# Refining a nanobody against a Streptomycetaceae DUF7683 protein

The starting design was a nanobody that sat against its target with all three CDRs and part of its framework. The target was a DUF7683 domain-containing protein from Streptomycetaceae, possibly just one domain of it.

Target sequence: MSSEDLGAVWVLQGFSKVDDFLRTEFPIGREQIMQLREVITPDADDPWMFDGYDVPIELWPAVDAILQCGPPDPGLDYQTGCYAAD

Starting nanobody: QVQLVESGGGLVQAGGSLRLSCAASGRDEDYLAEGWFRQAPGKEREFVAVVLTDDDMPDYAHSVKGRFTISRDNAKNTVYLQMNSLKPEDTAVYYCAVFALEDFDRFERYWGQGTQVTVSS

The predicted pose of the binder on its target:
């Protein structure tokens, strides 16, 4: 790995329904993204889920089975997200 | 602006092989991923192979796994797709793509113009 290459970091983000601020982040591993895309179905041109995708509560049992992230907080709206890290 | 130039397409008999190349030029960027997509007539564009640049981890569409191999040559800023055991259903326009960081949390997709691959039975 070159020191010039950036790494993708995927997260499950919880945003407050009241003020839309980010409240929680749970890490998603590379292998878990490969599993999660079978549940959430990203855009066809985004197989690595670099864009953010809503995680509706109806999918939570499948999402939790993959991520082992625990029960959802009813005060939060959840999305996947991705950012670059050194 | 990034420019992507594909090459290596053509007509080949079923069971044959082709190697596609995609050279990137124009602007130095840190790419998060590089890869290949294809579009057959009347179908949506589909992912073929993508590699994460930080650890060269490839991912393949189920229909091509075991037959196609993606690789990178960083010295030449080029990504390759080795296509073996070609089938008529592999017939498509193949597009090179890169996923680059535009801002801290924004990603852009850049596409080449495409190269035709036709597999005859």
């Amino acid at each position: 790995m070159s020191s010039e290459d950036l790494g993708a970091v995927w997260v499950l983000q919880g945003f407050s329904k009241v003020d839309d601020f980010l409240r929680t982040e749970f890490p998603i591993g590379r292998e878990q993204i490969m599993q999660l895309r079978e549940v959430i179905t990203p855009d066809a041109d985004d197989p690595w889920m670099f864009d953010g995708y809503d995680v509706p509560i109806e999918l939570w049992p499948a999402v939790d089975a993959i991520l082992q992230c625990g029960p959802p907080d009813p005060g939060l709206d959840y999305q996947t997200g991705c950012y670059a890290a050194d | 602006q990034v420019q992507l130039v594909e090459s290596g397409g053509g007509l080949v008999q079923a069971g044959g092989s082709l190697r596609l190349s995609c050279a990137a030029s124009g602007r130095d960027e840190d790419y998060l991923a590089e890869g290949w997509f294809r579009q057959a007539p009347g179908k949506e564009r589909e992912f073929v192979a993508v590699v994460l640049t930080d650890d060269d981890m490839p991912d393949y569409a189920h229909s091509v796994k075991g037959r196609f191999t993606i690789s990178r040559d960083n010295a030449k800023n080029t990504v390759y797709l080795q296509m073996n055991s070609l089938k008529p259903e592999d017939t498509a326009v193949y597009y090179c793509a890169v996923f680059a960081l535009e801002d801290f949390d924004r990603f852009e997709r850049y596409w080449g113009q495409g190269t035709q691959v036709t597999v005859s039975s």

Numbering runs sequentially along each chain rather than following an antibody scheme. The binder's CDR2 covered target W48, with its D54 and D55 pairing with target R30 and its D59 with target R37. CDR1 and CDR3 surrounded target F50, while binder R109 met target D45, D46 and D51. Framework aromatics rested on target D45 and P47.

All structures here were modeled, and the effects on binding are estimates that no experiment has tested.

## 1. M57W and F107L

Binder M57 lay against target R30, and binder F107 against target F50 and C82. Replacing both left predicted binding about the same, so the start remained the current lead. The tryptophan added target W48, but the smaller leucine lost target C82, possibly an even trade.

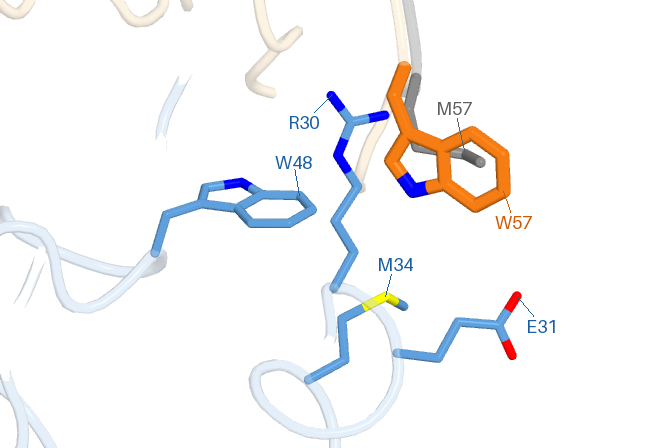
M57W, with the old side chain gray, the new one orange, and target R30, M34 and W48 blue. Here and below, any dashes link polar atoms that lie close in one sampled model; the text follows the consensus of the predictions, so the two can differ.

## 2. L32V and F107H

Binder L32 touched target L6 and F50, while binder F107 touched target F50 and C82. The model found this design about as likely to bind. Valine kept both partners, whereas histidine only grazed its neighbors, suggesting that close packing at 107 was not essential.

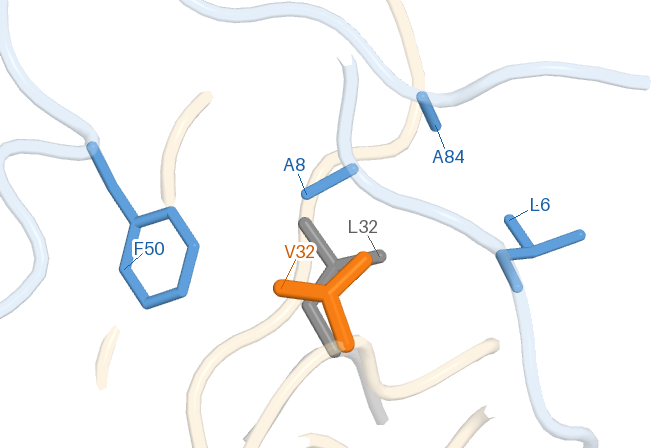
L32V beside target L6, A8 and F50.

## 3. L32V and D54A

Binder L32, on target L6 and F50, was shortened along with binder D54, which touched target G7 and paired with target R30. Predicted binding held steady. Valine retained only target L6, and alanine gave up the salt bridge, perhaps affordably because binder D55 still offered a negative charge.

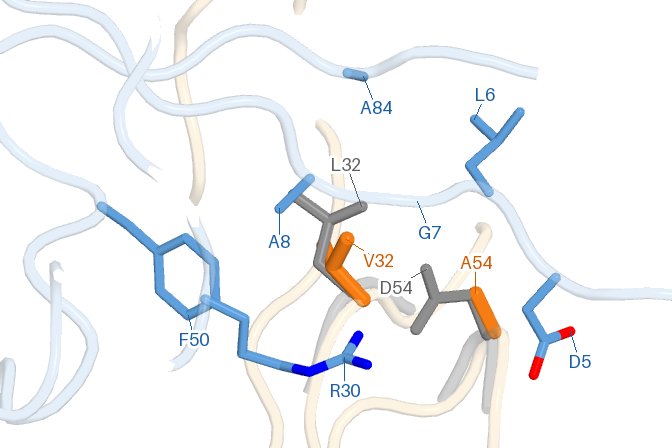
D54A and L32V near target L6, G7, R30 and F50.

## 4. D54Q and D55N

Both binder aspartates paired with target R30 became neutral amides. This was predicted to weaken binding, and the design was dropped. No reliable pose emerged, but comparison with design 3 suggests that the target arginine needed at least one acidic partner.

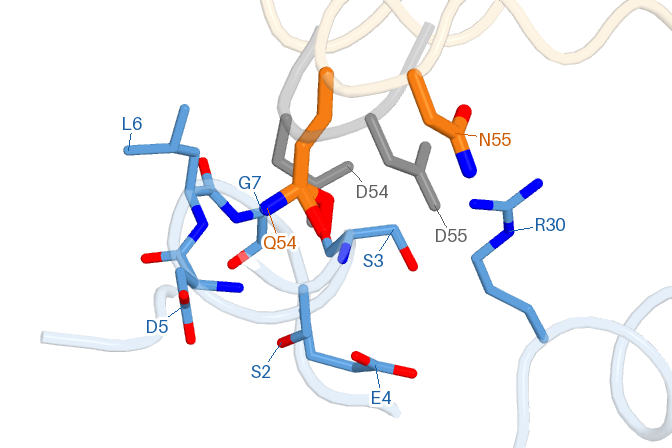
D54Q and D55N near target D5, G7 and R30.

## 5. L52W and D59Y

Binder L52 nestled among target W10, R30 and W48; binder D59 touched target M34 and W48 and paired with target R37. With aromatics at both positions, the nanobody was less likely to bind, by the model. Its placement was uncertain, leaving crowding and the lost charge as possible causes.

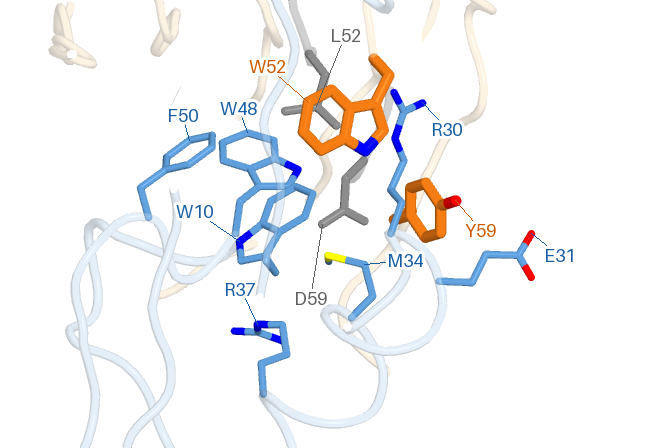
L52W and D59Y among target W10, R30, R37 and W48.

## 6. D59S and R109Y

Binder D59 formed a salt bridge with target R37, and binder R109 did likewise with target D45, D46 and D51. The replacements were predicted to diminish binding. The model settled on no dependable arrangement, plausibly because neutral side chains could not replace the charge pairing at these sites.

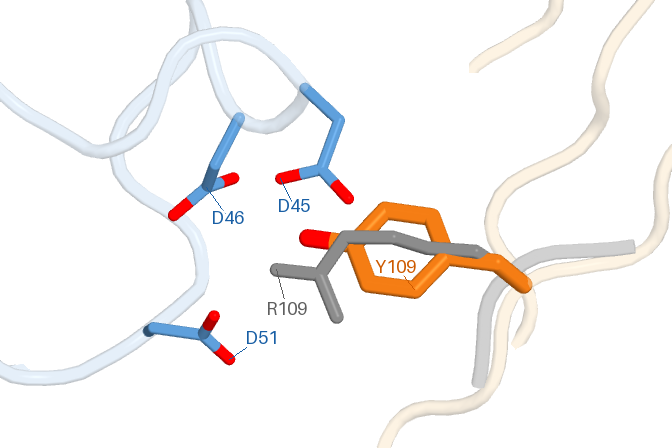
R109Y, laid onto the earlier design's pose, beside target D45, D46 and D51.

## 7. D59Y and L101E

This design changed binder D59, the partner of target R37, and binder L101, which rested on target L6 and A84. Predicted binding weakened, and the pose became unclear. Losing the salt bridge or placing a carboxylate against nonpolar residues could each have been costly.

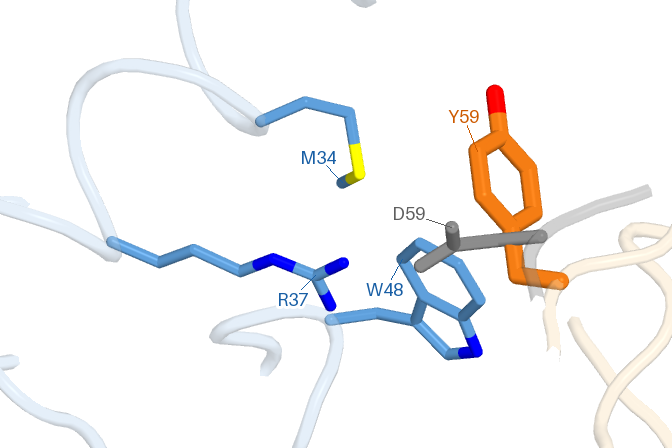
D59Y beside target M34, R37 and W48.

## 8. D54H and F107W

Binder D54 contacted target G7 and R30, and binder F107 contacted target F50 and C82. These replacements made little difference to predicted binding. Histidine lay along target D5, L6 and G7, and tryptophan kept the phenylalanine's partners. Again, the charge at 54 looked dispensable.

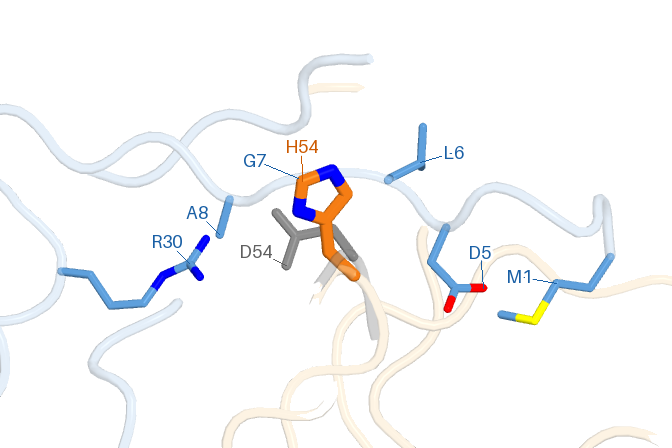
D54H near target D5, L6, G7 and R30.

## 9. L52M and F107W

Binder L52 sat against target W10, R30 and W48, and binder F107 against target F50 and C82. By the model, binding was about as likely as before. Methionine exchanged target W10 for F50, while tryptophan added target Y83 and A84 and a hydrogen bond to the target F50 backbone. The contacts do not explain why this brought no gain.

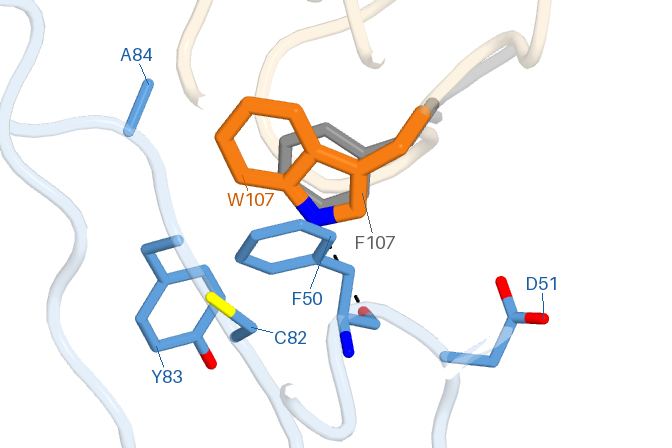
F107W beside target F50, C82, Y83 and A84.

## 10. L101W and R109F

Binder L101 touched target L6 and A84, and binder R109 engaged the acidic cluster around target D45. Making both aromatic was predicted to weaken binding. There was no trustworthy pose, but as in design 6, the cluster had lost its positive partner. Tryptophan's bulk may also have mattered.

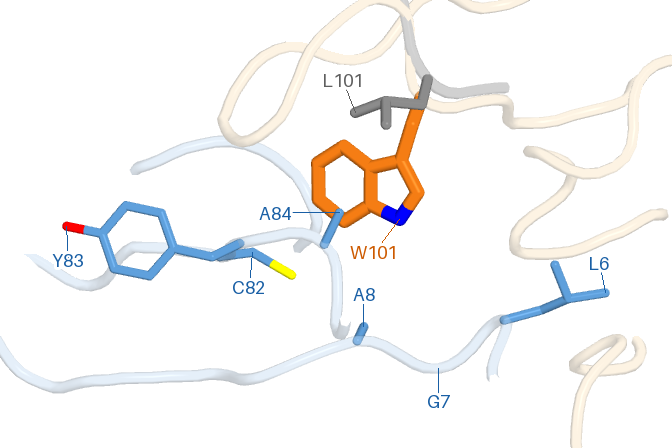
L101W near target L6, C82, Y83 and A84.

## 11. D54M and F99Y

Binder D54 met target G7 and R30, while binder F99 leaned on target F50. Predicted binding was essentially unchanged, and the start was still the current lead. Methionine kept target G7, and tyrosine added a hydrogen bond to the target D45 backbone. Binder F107 shifted from target F50 and C82 to A84, possibly offsetting that bond.

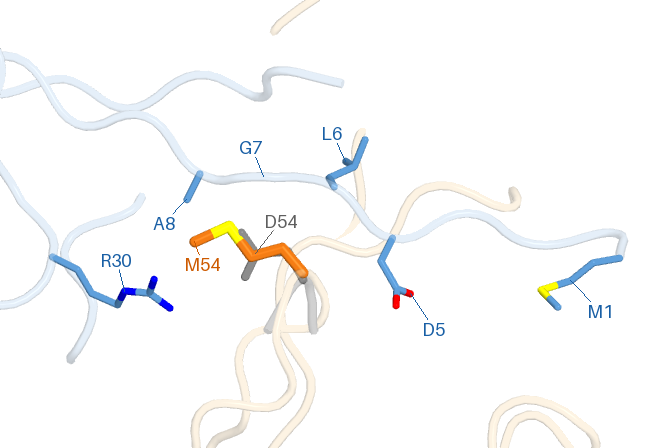
D54M near target L6, G7 and R30.

## 12. L101F and F104R

In the binder's CDR3, L101 touched target L6 and A84, while F104 only brushed target Y83 and A84. The pair of replacements was predicted to strengthen binding, and this design became the current lead.

The new phenylalanine lay along the target strand at C82, Y83 and A84. The arginine formed a salt bridge with target D86, and its backbone hydrogen-bonded to that of target A84. A better fit along this strand probably helped, though neither replacement was tested alone.

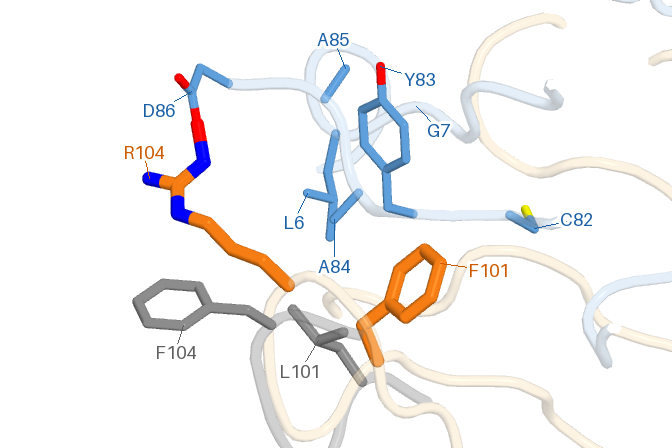
L101F and F104R beside target C82, Y83, A84 and D86.

## 13. L52R and F101L

Binder L52 now touched target R30, W48 and F50, and binder F101 covered target C82 through A84. The model rated the altered design far less likely to bind and could not place it reliably. An arginine beside target R30 would invite repulsion, and returning to leucine may have sacrificed strand packing.

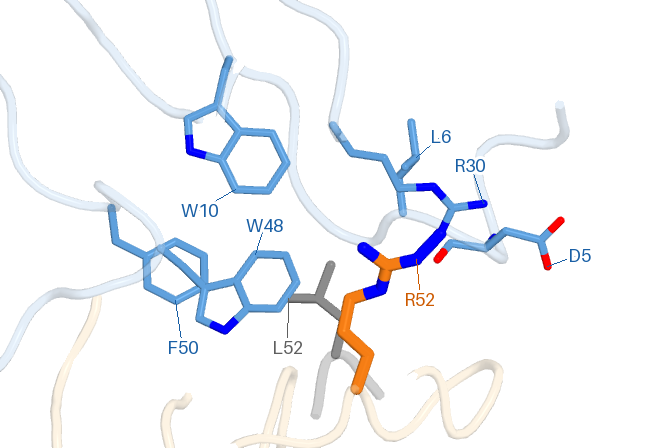
L52R among target W10, R30, W48 and F50.

## 14. F101R and R104S

Binder F101 lay on the target strand, and binder R104 held target A84 and D86. Replacing them was predicted to diminish binding, so both stayed. No clear pose resulted, but a positive charge at 101 apparently could not make up for losing the ring and the arginine at 104.

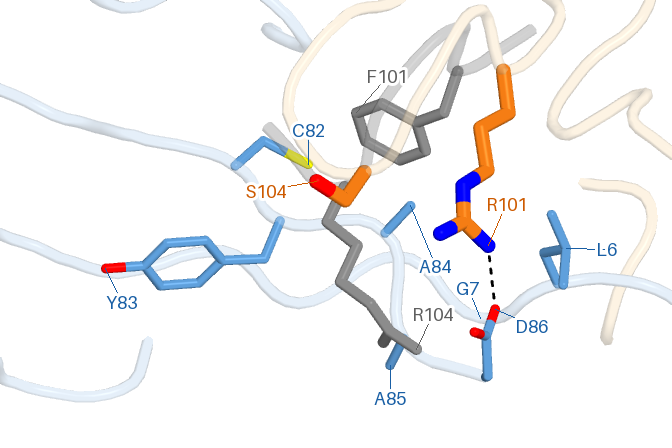
F101R and R104S near target C82, Y83, A84 and D86.

## 15. L32V and M57F

In the current lead, binder L32 touched target G7, A8 and F50, and binder M57 touched target W48. These replacements were predicted to boost binding greatly, and both were carried forward.

Valine kept only target F50, while phenylalanine spanned target R30, M34 and W48. Binder D59 also gained a hydrogen bond to target W48, and binder R109 regained its salt bridge with target D46. The ring plausibly filled out the CDR2 interface. L32V had appeared only in neutral designs before, but with other partners, so its share is unknown.

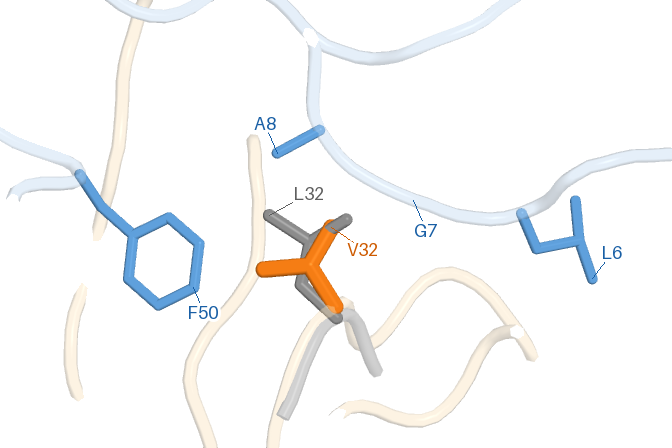
L32V near target G7, A8 and F50.

## 16. A33R and R104M

Binder A33 sat against target F50, and binder R104 contacted target Y83 and the A84 backbone. Predicted binding weakened sharply, with no dependable pose. Arginine may have been too large and polar for the alanine's space, while methionine removed the charge near target D86.

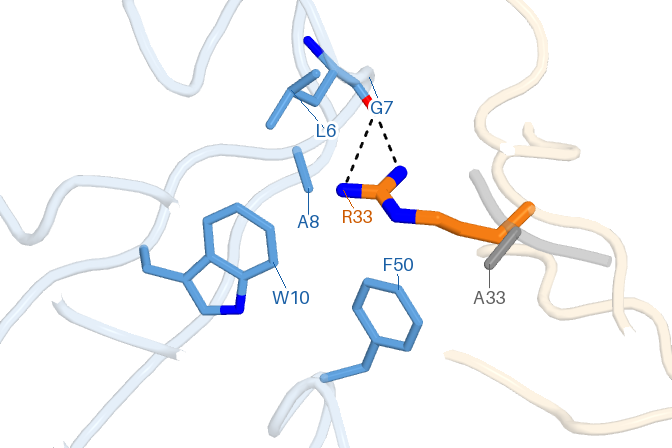
A33R near target A8, W10 and F50.

## 17. V50Y and F57D

Binder V50 lightly touched target P47 and W48, and binder F57 covered target R30, M34 and W48. This design was much less likely to bind, by the model. Tyrosine packed against target P47, W48 and F50, but aspartate found no stable partner, and binder D59 lost its hydrogen bond to target W48. Losing the ring probably hurt, and tyrosine may have disturbed the fit.

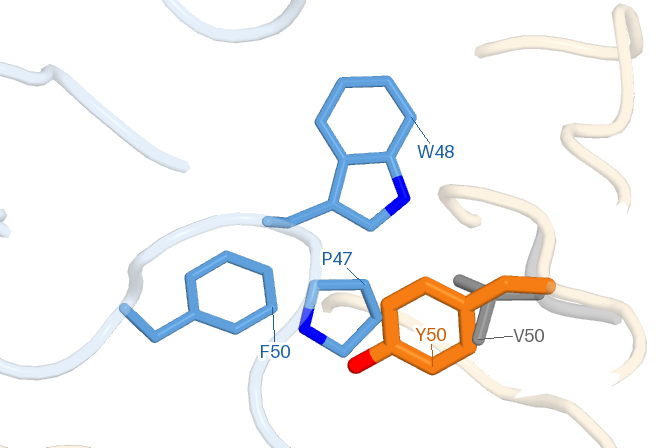
V50Y beside target P47, W48 and F50.

## 18. L52W and R104Q

Binder L52 rested on target R30 and W48, and binder R104 on target Y83 and A84. The replacements were predicted to weaken binding substantially. Tryptophan added target W10 and F50, and glutamine hydrogen-bonded to target A84 and D86. However, binder A33 came off target F50 and binder F57 off target W48, suggesting that the larger ring displaced useful packing. The lost charge may have contributed.

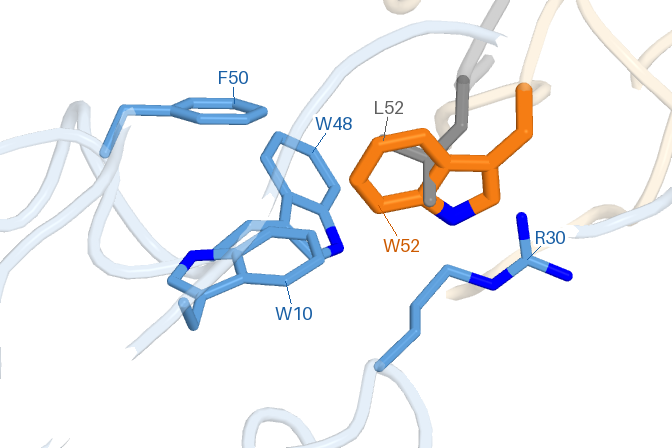
L52W among target W10, R30, W48 and F50.

## 19. D54A and D105Y

Binder D54 touched target G7 and paired with target R30, while binder D105 hardly reached target C82 and Y83. Replacing both was predicted to strengthen binding, making this the current lead. Alanine settled on target L6, tyrosine packed against target Y83, and binder F101 gained target F50. Since D54A had appeared in a neutral design, the tyrosine is a plausible contributor, though it was never isolated.

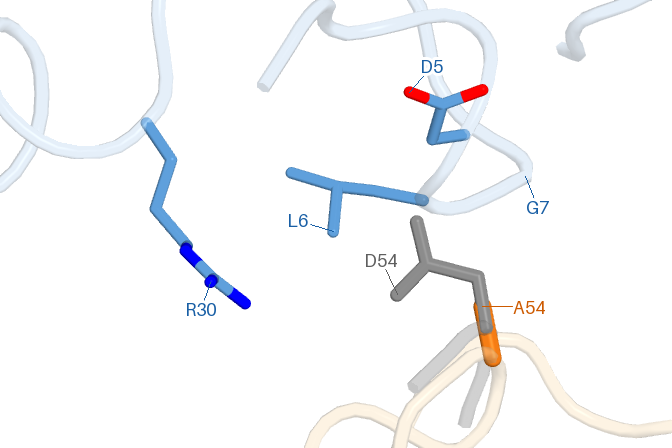
D54A near target L6, G7 and R30.

## The final design and what this target wants

Design 19 was the best overall, carrying L32V, D54A, M57F, L101F, F104R and D105Y. It had a confidently modeled interface and was predicted to be far more likely to bind than the start.

Final nanobody: QVQLVESGGGLVQAGGSLRLSCAASGRDEDYVAEGWFRQAPGKEREFVAVVLTADDFPDYAHSVKGRFTISRDNAKNTVYLQMNSLKPEDTAVYYCAVFAFEDRYRFERYWGQGTQVTVSS

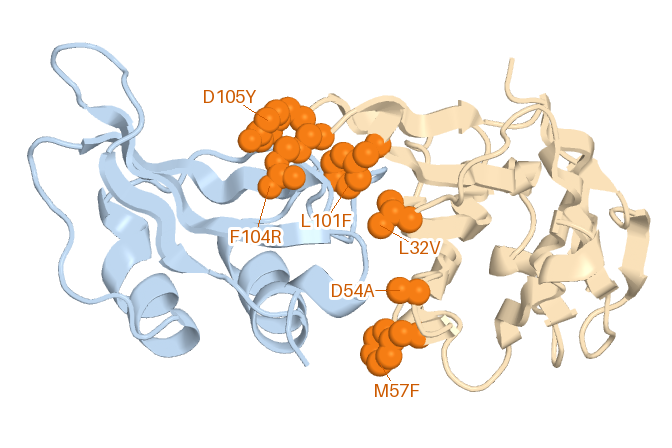
The final complex, with the target pale blue, the binder pale orange and side chains that differ from the start as orange spheres.

The predictions favored nonpolar packing around target W48 and F50. Binder V50, L52 and an aromatic F57 served the tryptophan, while small residues at binder 32 and 33 joined rings at 99, 101 and 107 around the phenylalanine. Along the target's C82 to D86 stretch, the favored binder combination was F101, R104 and Y105. Binder framework residues F37, F47 and W111 covered target D45 and P47 but were never varied.

Around that core, the predictions favored complementary charges: acids at binder 55 and 59 for target R30 and R37, and arginine at binder 109 for the cluster around target D45. Binder positions 54 and 107 tolerated varied side chains.

Because replacements came in pairs, the cautions are inferences. The predictions argued against removing those charges or binder R104, placing tryptophan or arginine at binder 52, crowding 33 or 50, and putting charged side chains at the packing positions 57 and 101.